# Supplementary Note: Binder changes on a cupredoxin-like domain

The target is an EfeO-type cupredoxin-like domain-containing protein from an unclassified member of the Chloroflexota. The site poses a mixed chemical problem. Proline, valine and isoleucine offer greasy surface, but polar loops, exposed backbone and charged groups lie among them. A binder must cover the first without leaving the second unsatisfied. Every structure was modelled, and each effect was inferred by comparing how a structure prediction model rated the interfaces; nothing was measured.

Target sequence: MTIDLVTRNMAFDKTTITVPAGALMTINFDNQDSVPHNFALYTDSSAATSIFVGQTIGKGSLTYKFTAPSTPGSYFFRCDVHPTSMTGTFVVS

Starting binder, an 89-residue minibinder: ERYWLEALNDITQDPELRKFQPLAYELFEQILEEKGVSIEDEDAFDYFMIVLRRIIRYARRKGLRRAYRRLRRVYRRYYRYYRRRRRRR

The two are predicted to dock like this:
């Protein structure tokens, strides 16, 4: 499953991502800011247990690939550089 | 070559160090602003190495032994590039 994810003005262009359980994910990540960002997925908002931690990049694009959780539910994503202001929900259904 | 970004990513990718990434980046921005240096300037790397040393000192003061050792490993990985740049000045 392929998703385009843009960061601009210190924000993701999406705050909710919904995917099938166990989906083979491709995230086309496009950082339009000069400051660094990443996409990182955690089991919950504590960010204690990571599922996928994307490479942090400056202005530019790259592709992240990972397998979505097989258990349906709500998961937490964020930019690790801006962990309180750039967050979202990763819904597995 | 943006070695500071590589070093920041090393911190992010290490579960023991990840919690230091927001602090490291915040201090980095502060020192760059104080010095009037653009984050895209090749000198930015030198200031990030200074930030790393400050965070290493903080980890030692707080008794965070695993973090201290791992931060020092990150610092040492990039130190030769830092030393080479200082010799050119």
């Amino acid at each position: 499953m392929t998703i385009d994810l843009v960061t601009r003005n210190m924000a993701f262009d999406k705050t909710t991502i919904t995917v099938p359980a166990g989906a083979l994910m491709t995230i086309n990540f496009d950082n339009q800011d000069s400051v660094p960002h990443n996409f990182a997925l955690y089991t919950d908002s504590s960010a204690a247990t990571s599922i996928f931690v994307g490479q942090t990049i400056g202005k530019g694009s790259l592709t992240y690939k990972f397998t979505a959780p097989s258990t349906p539910g709500s998961y937490f994503f964020r930019c690790d550089v801006h962990p309180t202001s750039m967050t979202g929900t990763f819904v597995v259904s | 070559e943006r070695y500071w970004l590589e070093a920041l990513n090393d911190i992010t990718q290490d579960p023991e160090l990840r919690k230091f990434q927001p602090l490291a980046y915040e201090l980095f921005e502060q020192i760059l602003e104080e010095k009037g240096v653009s984050i895209e300037d090749e000198d930015a790397f030198d200031y990030f190495m200074i930030v790393l040393r400050r965070i290493i000192r903080y980890a030692r003061r707080k008794g965070l032994r695993r973090a201290y050792r791992r931060l020092r490993r990150v610092y040492r990985r990039y130190y030769r590039y830092y030393r080479r740049r200082r010799r050119r000045r």

In the starting model, two binder helices covered the site. On helix 1, Trp4 sat against target Pro36, Leu5 against Thr56 and Ile57, and Asn9 and Gln13 hydrogen-bonded to loop backbone. On helix 2, Arg18 lay on Tyr42, Gln21 on Asp80 and Val81, Pro22 on Pro83, and Tyr25 on Val35, Pro36 and Val81.

## 1. R2Y, Q13E and Y25H

This mutant combined R2Y in the leading loop, Q13E on helix 1 and Y25H on helix 2. It brought a large predicted loss and was dropped. Arg2 had made only slight contact with target Gly58 and Lys59, whereas Gln13 had hydrogen-bonded to the backbone of Val53 and Gly54, and Tyr25 had covered Val35, Pro36 and Val81. The mutant had no reliable predicted placement. Histidine's smaller ring may have covered the greasy patch less well, but the three changes cannot be separated.

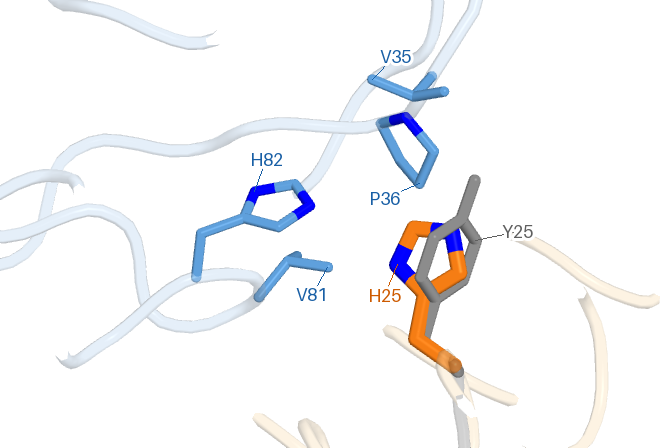
Close-up of Y25H laid onto the earlier design's pose, with the old side chain gray, the new one orange and target residues Val35, Pro36, Val81 and His82 blue. These views use one predicted model apiece and draw its polar contacts as dashes; only those that persist from model to model count as bonds in the text.

## 2. Q13V

Here Q13V was the only change, in the middle of the helix 1 contact surface. Computed binding went down sharply, so Gln13 stayed. Its side chain had hydrogen-bonded to the backbone of target Val53 and Gly54. Valine is shorter and cannot make such bonds, a likely reason that the model lost confidence in the complex.

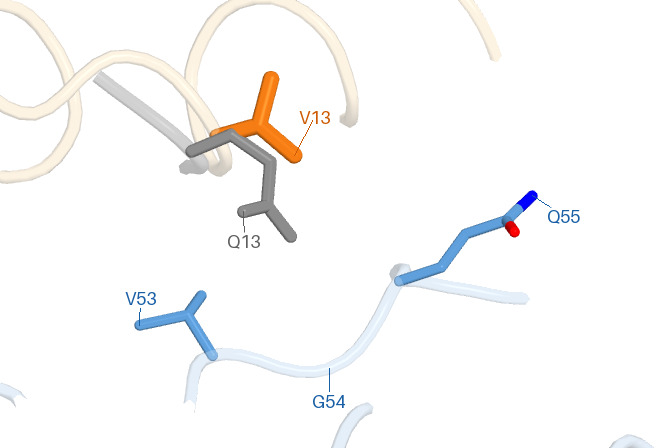
Close-up of Q13V near target residues Val53, Gly54 and Gln55.

## 3. R18I

The change R18I replaced a long, charged side chain near the start of helix 2 with a compact greasy one. A large predicted loss followed, and the best design so far was kept. Arg18 had lain against target Tyr42; with isoleucine, no dependable pose emerged. The smaller, uncharged side chain probably could not replace arginine's reach and polarity.

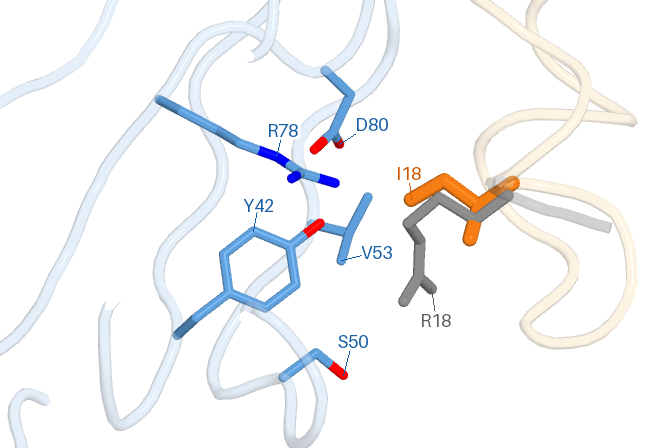
Close-up of R18I near target residues Tyr42, Ser50, Val53, Arg78 and Asp80.

## 4. R2W, Q21H and Y25L

This mutant joined R2W in the loop to Q21H and Y25L on helix 2. Computed binding fell by a large margin, and none of the changes was carried forward. Gln21 had touched target Asp80 and Val81 and hydrogen-bonded to the backbone of Val81, while Tyr25 had covered Val35, Pro36 and Val81. Neither set of contacts could be confidently modelled afterwards. Leucine lacks tyrosine's aromatic ring, which may have mattered, though the blame cannot be divided.

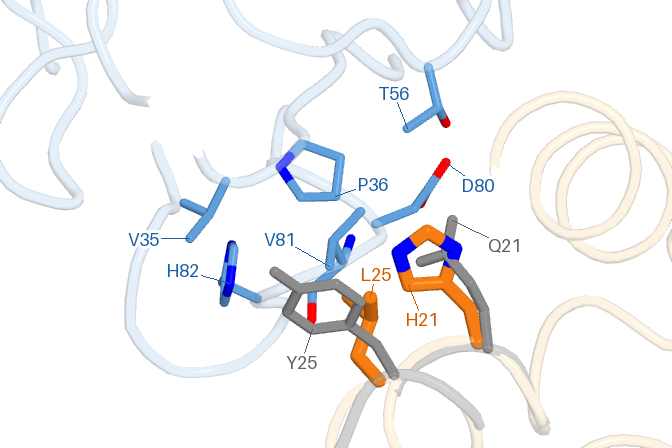
Close-up of Q21H and Y25L laid onto the earlier design's pose, near target residues Val35, Pro36, Thr56, Asp80, Val81 and His82.

## 5. R18Y and Y25F

Two helix 2 positions changed together: R18Y and Y25F. The result was another large predicted loss, and both were discarded. Arg18's contact with target Tyr42 and Tyr25's with Val35, Pro36 and Val81 no longer appeared in a trustworthy pose. Y25F kept the ring and removed only the hydroxyl, while R18Y removed a positive charge. The latter may have hurt more, but this pair does not prove it.

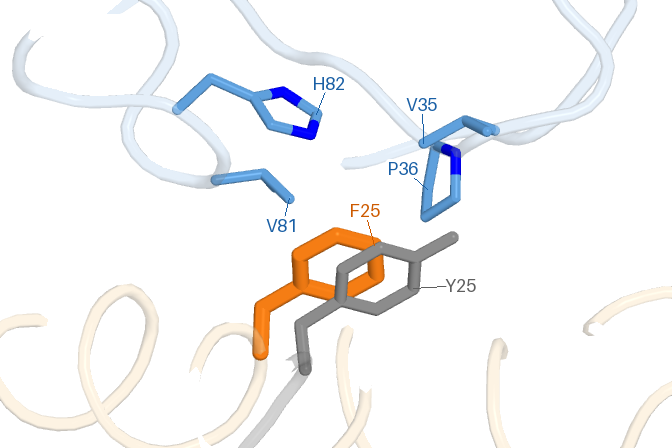
Close-up of Y25F near target residues Val35, Pro36, Val81 and His82.

## 6. R18Q

R18Q stood alone, putting a shorter, neutral but still polar side chain on helix 2. Computed binding dropped steeply, and Arg18 was retained. The arginine's contact with target Tyr42 was not recovered in any confident placement. Polarity without arginine's size and charge was apparently not enough.

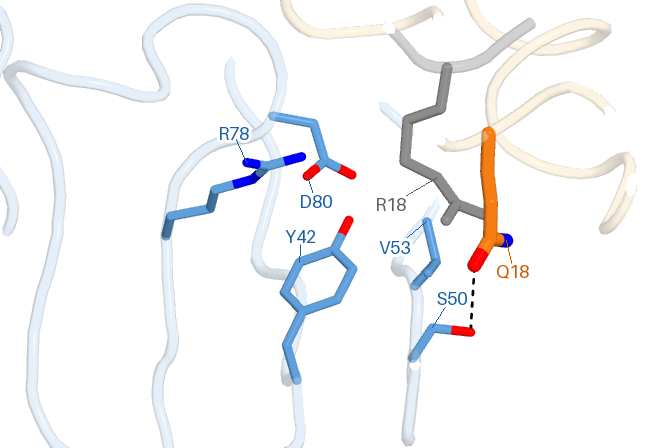
Close-up of R18Q near target residues Tyr42, Ser50, Val53, Arg78 and Asp80.

## 7. E1Q and R54Y

The next mutant paired E1Q at the binder's first residue with R54Y on helix 3. It gave a predicted gain, and both changes were carried forward. Neither position had a steady target contact before or after, so the contacts do not explain the improvement, nor do they show which change mattered.

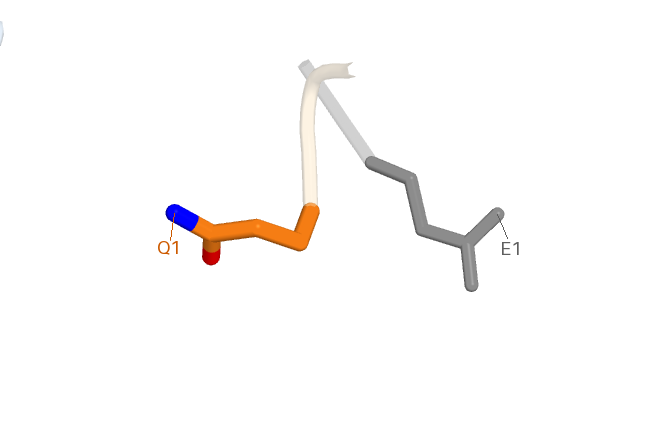
Close-up of E1Q, with no target residue close enough to be drawn.

## 8. L5F

L5F placed a bulky aromatic ring on helix 1. The model forecast a large loss, and Leu5 stayed. Leucine had rested on target Thr56 and Ile57, but phenylalanine gave no reliable pose. The larger, more rigid ring may not have fitted the space that leucine filled.

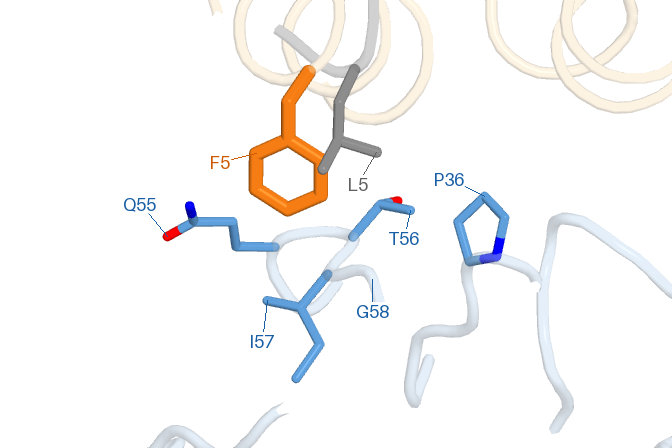
Close-up of L5F near target residues Pro36, Gln55, Thr56, Ile57 and Gly58.

## 9. I39L

In the loop after helix 2, I39L exchanged one greasy side chain for another of equal size. Computed binding went up, and Leu39 joined the best design so far. Ile39 had made no steady contact, whereas Leu39 rested on target Val35. Its different branching may have let it meet that greasy neighbor.

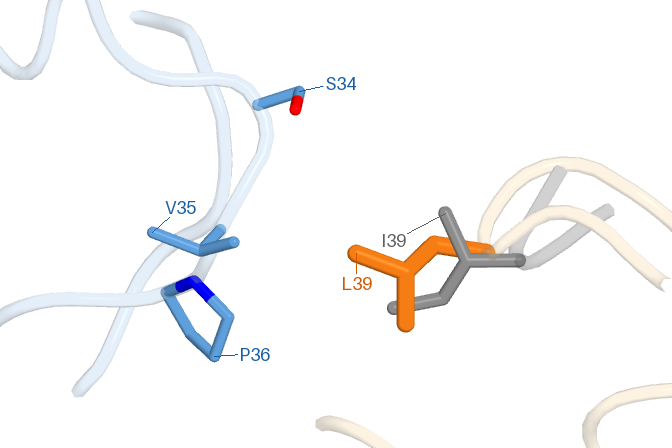
Close-up of I39L near target residues Ser34, Val35 and Pro36.

## 10. R2F, Q13I and R18Q

This mutant brought together R2F, Q13I and R18Q. A large predicted loss ruled it out. In the best design so far, Gln13 touched target Val53 and hydrogen-bonded to the backbone of Val53 and Gly54, while Arg18 made light contact with several residues, including Tyr42 and Asp80. No confident pose preserved these. R18Q had already been costly alone in an earlier background, so it may have contributed here; the shares of R2F and Q13I remain unknown.

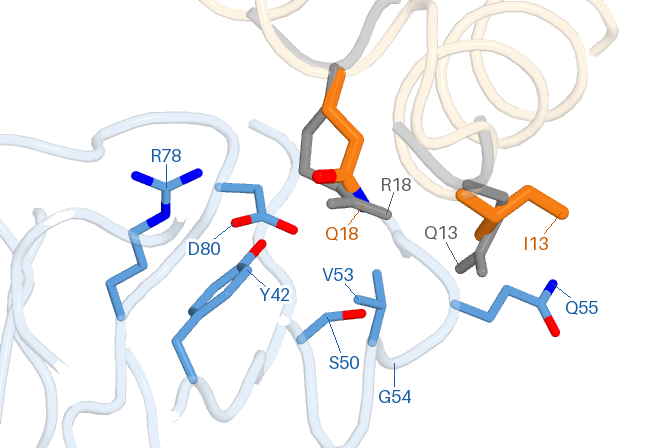
Close-up of R18Q and Q13I near target residues Tyr42, Ser50, Val53, Gly54, Gln55, Arg78 and Asp80.

## 11. Q13M, Q21L and L39R

Three contact positions changed at once: Q13M on helix 1, Q21L on helix 2 and L39R in the loop. Together they produced a predicted gain and were all kept. Met13 gave up the backbone hydrogen bonds but still covered target Val53. Leu21 lost its bond to the Val81 backbone yet lay on Asp80 and Val81. Arg39 hydrogen-bonded to Ser34 and kept contact with Val35. Arg18 also gained contact with Val53, while Leu5 and Asn9 lost packing on Thr56, and Thr12 lost it on Asp80. Long, flexible methionine may have offset the lost polarity, but the gain belongs to the trio.

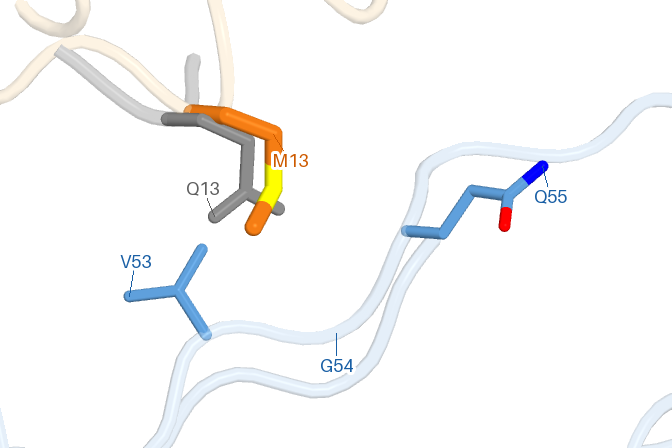
Close-up of Q13M near target residues Val53, Gly54 and Gln55.

## 12. L5M, E29Q and R39D

This mutant carried L5M on helix 1, E29Q on helix 2 and R39D in the loop. It showed a plain predicted loss and was set aside. Met5 kept target Pro36 but lost Ile57, Gln29 lost a faint touch on Val35, and Asp39 lost the hydrogen bond to Ser34 and most of the surrounding contact. Aspartate is shorter than arginine and oppositely charged, a plausible but unisolated cause.

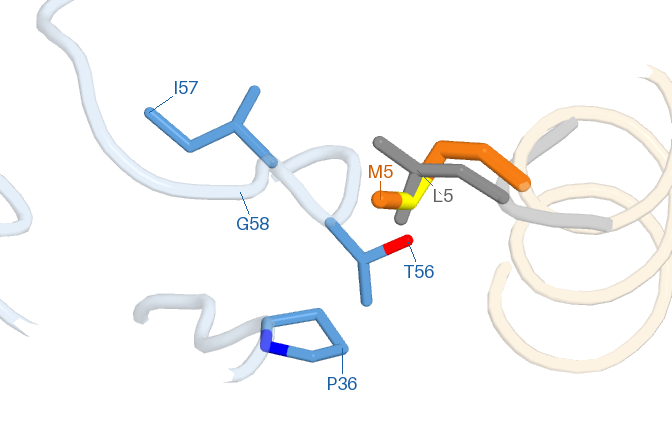
Close-up of L5M near target residues Pro36, Thr56, Ile57 and Gly58.

## 13. T12V

T12V, tested alone on helix 1, swapped a hydroxyl for a methyl group at nearly constant size. Computed binding went down, and Thr12 remained. Its hydrogen bond to target Thr56 disappeared; Val12 touched Asp80 instead, and Met13 gained contact with Gly54 and Gln55. That extra packing apparently did not repay the lost polar contact.

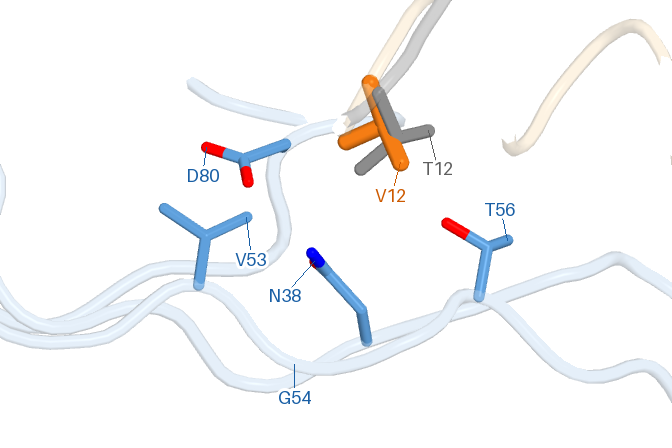
Close-up of T12V near target residues Asn38, Val53, Gly54, Thr56 and Asp80.

## 14. L8Y and P22L

L8Y enlarged a helix 1 side chain while P22L altered helix 2. The predicted loss was large, and neither was adopted. Leu8 had rested on target Pro36, but Tyr8 moved to Thr56 and Val81. Pro22 had covered Pro83, but Leu22 only grazed Val81. Tyrosine's bulk may have disturbed the fit, although the two effects are inseparable.

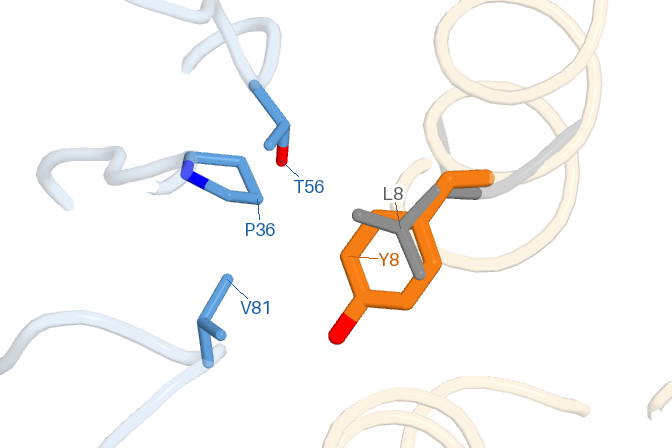
Close-up of L8Y near target residues Pro36, Thr56 and Val81.

## 15. L5T and T12V

L5T was combined with T12V, both on helix 1. Another predicted loss left the best design so far unchanged. Thr5 gave up leucine's contact with target Pro36 and Ile57 for a faint one with Thr56, and Val12 again lacked the hydrogen bond to Thr56. T12V had been unfavorable alone; threonine's smaller greasy surface may have added to the harm.

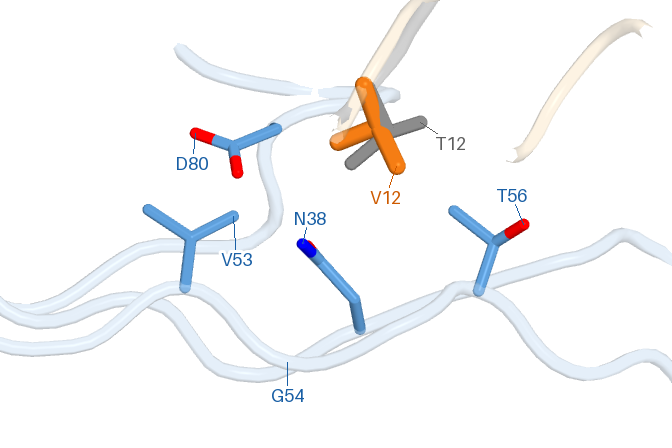
Close-up of T12V near target residues Asn38, Val53, Gly54, Thr56 and Asp80.

## 16. R18K

R18K kept the positive charge on helix 2 but changed the shape of the side chain. It caused a large predicted loss, so Arg18 was kept. Arginine had covered target Val53 and Asp80; Lys18 instead hydrogen-bonded to Tyr42, and Arg39 lost its packing on Ser34. Charge alone seemingly could not replace arginine's broader end group.

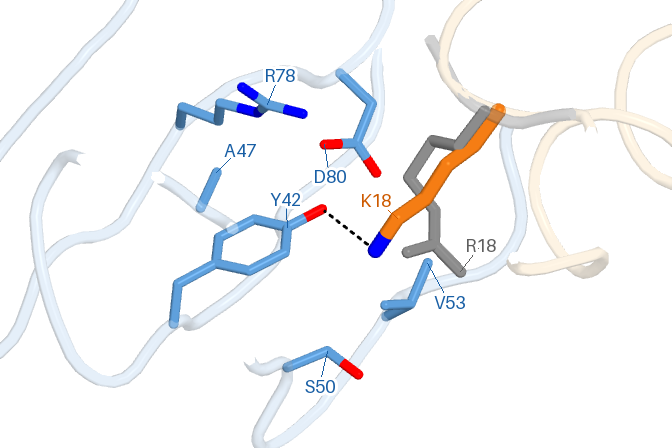
Close-up of R18K near target residues Tyr42, Ala47, Ser50, Val53, Arg78 and Asp80.

## The best design overall

The best design was the mutant from trial 11, carrying E1Q, Q13M, Q21L, I39R and R54Y relative to the start. It showed a large predicted gain over the starting binder, with a confidently modelled interface.

Final binder sequence: QRYWLEALNDITMDPELRKFLPLAYELFEQILEEKGVSREDEDAFDYFMIVLRYIIRYARRKGLRRAYRRLRRVYRRYYRYYRRRRRRR

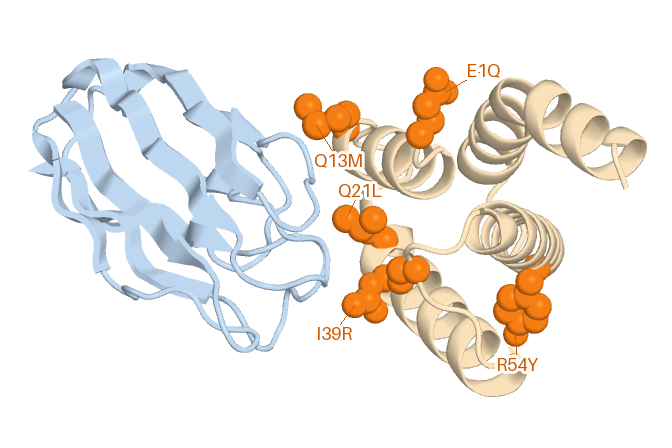
The whole final complex, with the target pale blue, the binder pale orange and the side chains that differ from the start shown as orange spheres.

## What this target wants from a binder

The predictions favor a greasy helix 1 face, with Trp4, Leu5 and Leu8 meeting target Pro36 and Leu5 also reaching Ile57. Phenylalanine at 5 was clearly unfavorable; methionine and threonine there appeared only in losing combinations. Thr12 should keep its hydroxyl near Thr56. Asn9, never varied, bonded to that residue's backbone.

Position 13 needs reach: glutamine and methionine both served, while valine failed alone. Arg18 is the clearest requirement, since isoleucine, glutamine and lysine each failed alone. On the rest of helix 2, Leu21 suits Asp80 and Val81 within the winning trio, Pro22 covers Pro83, and Tyr25 spans Val35, Pro36 and Val81. Replacements at 22 and 25 are best avoided, though none was tested alone.

At position 39, leucine improved on isoleucine, and arginine, which reaches Ser34 and Val35, came with a further gain; aspartate is a doubtful choice. The broad lesson is to match the greasy patches with well-fitted greasy side chains, keep polar groups where they meet polar partners, and avoid trading away reach or shape merely to preserve charge.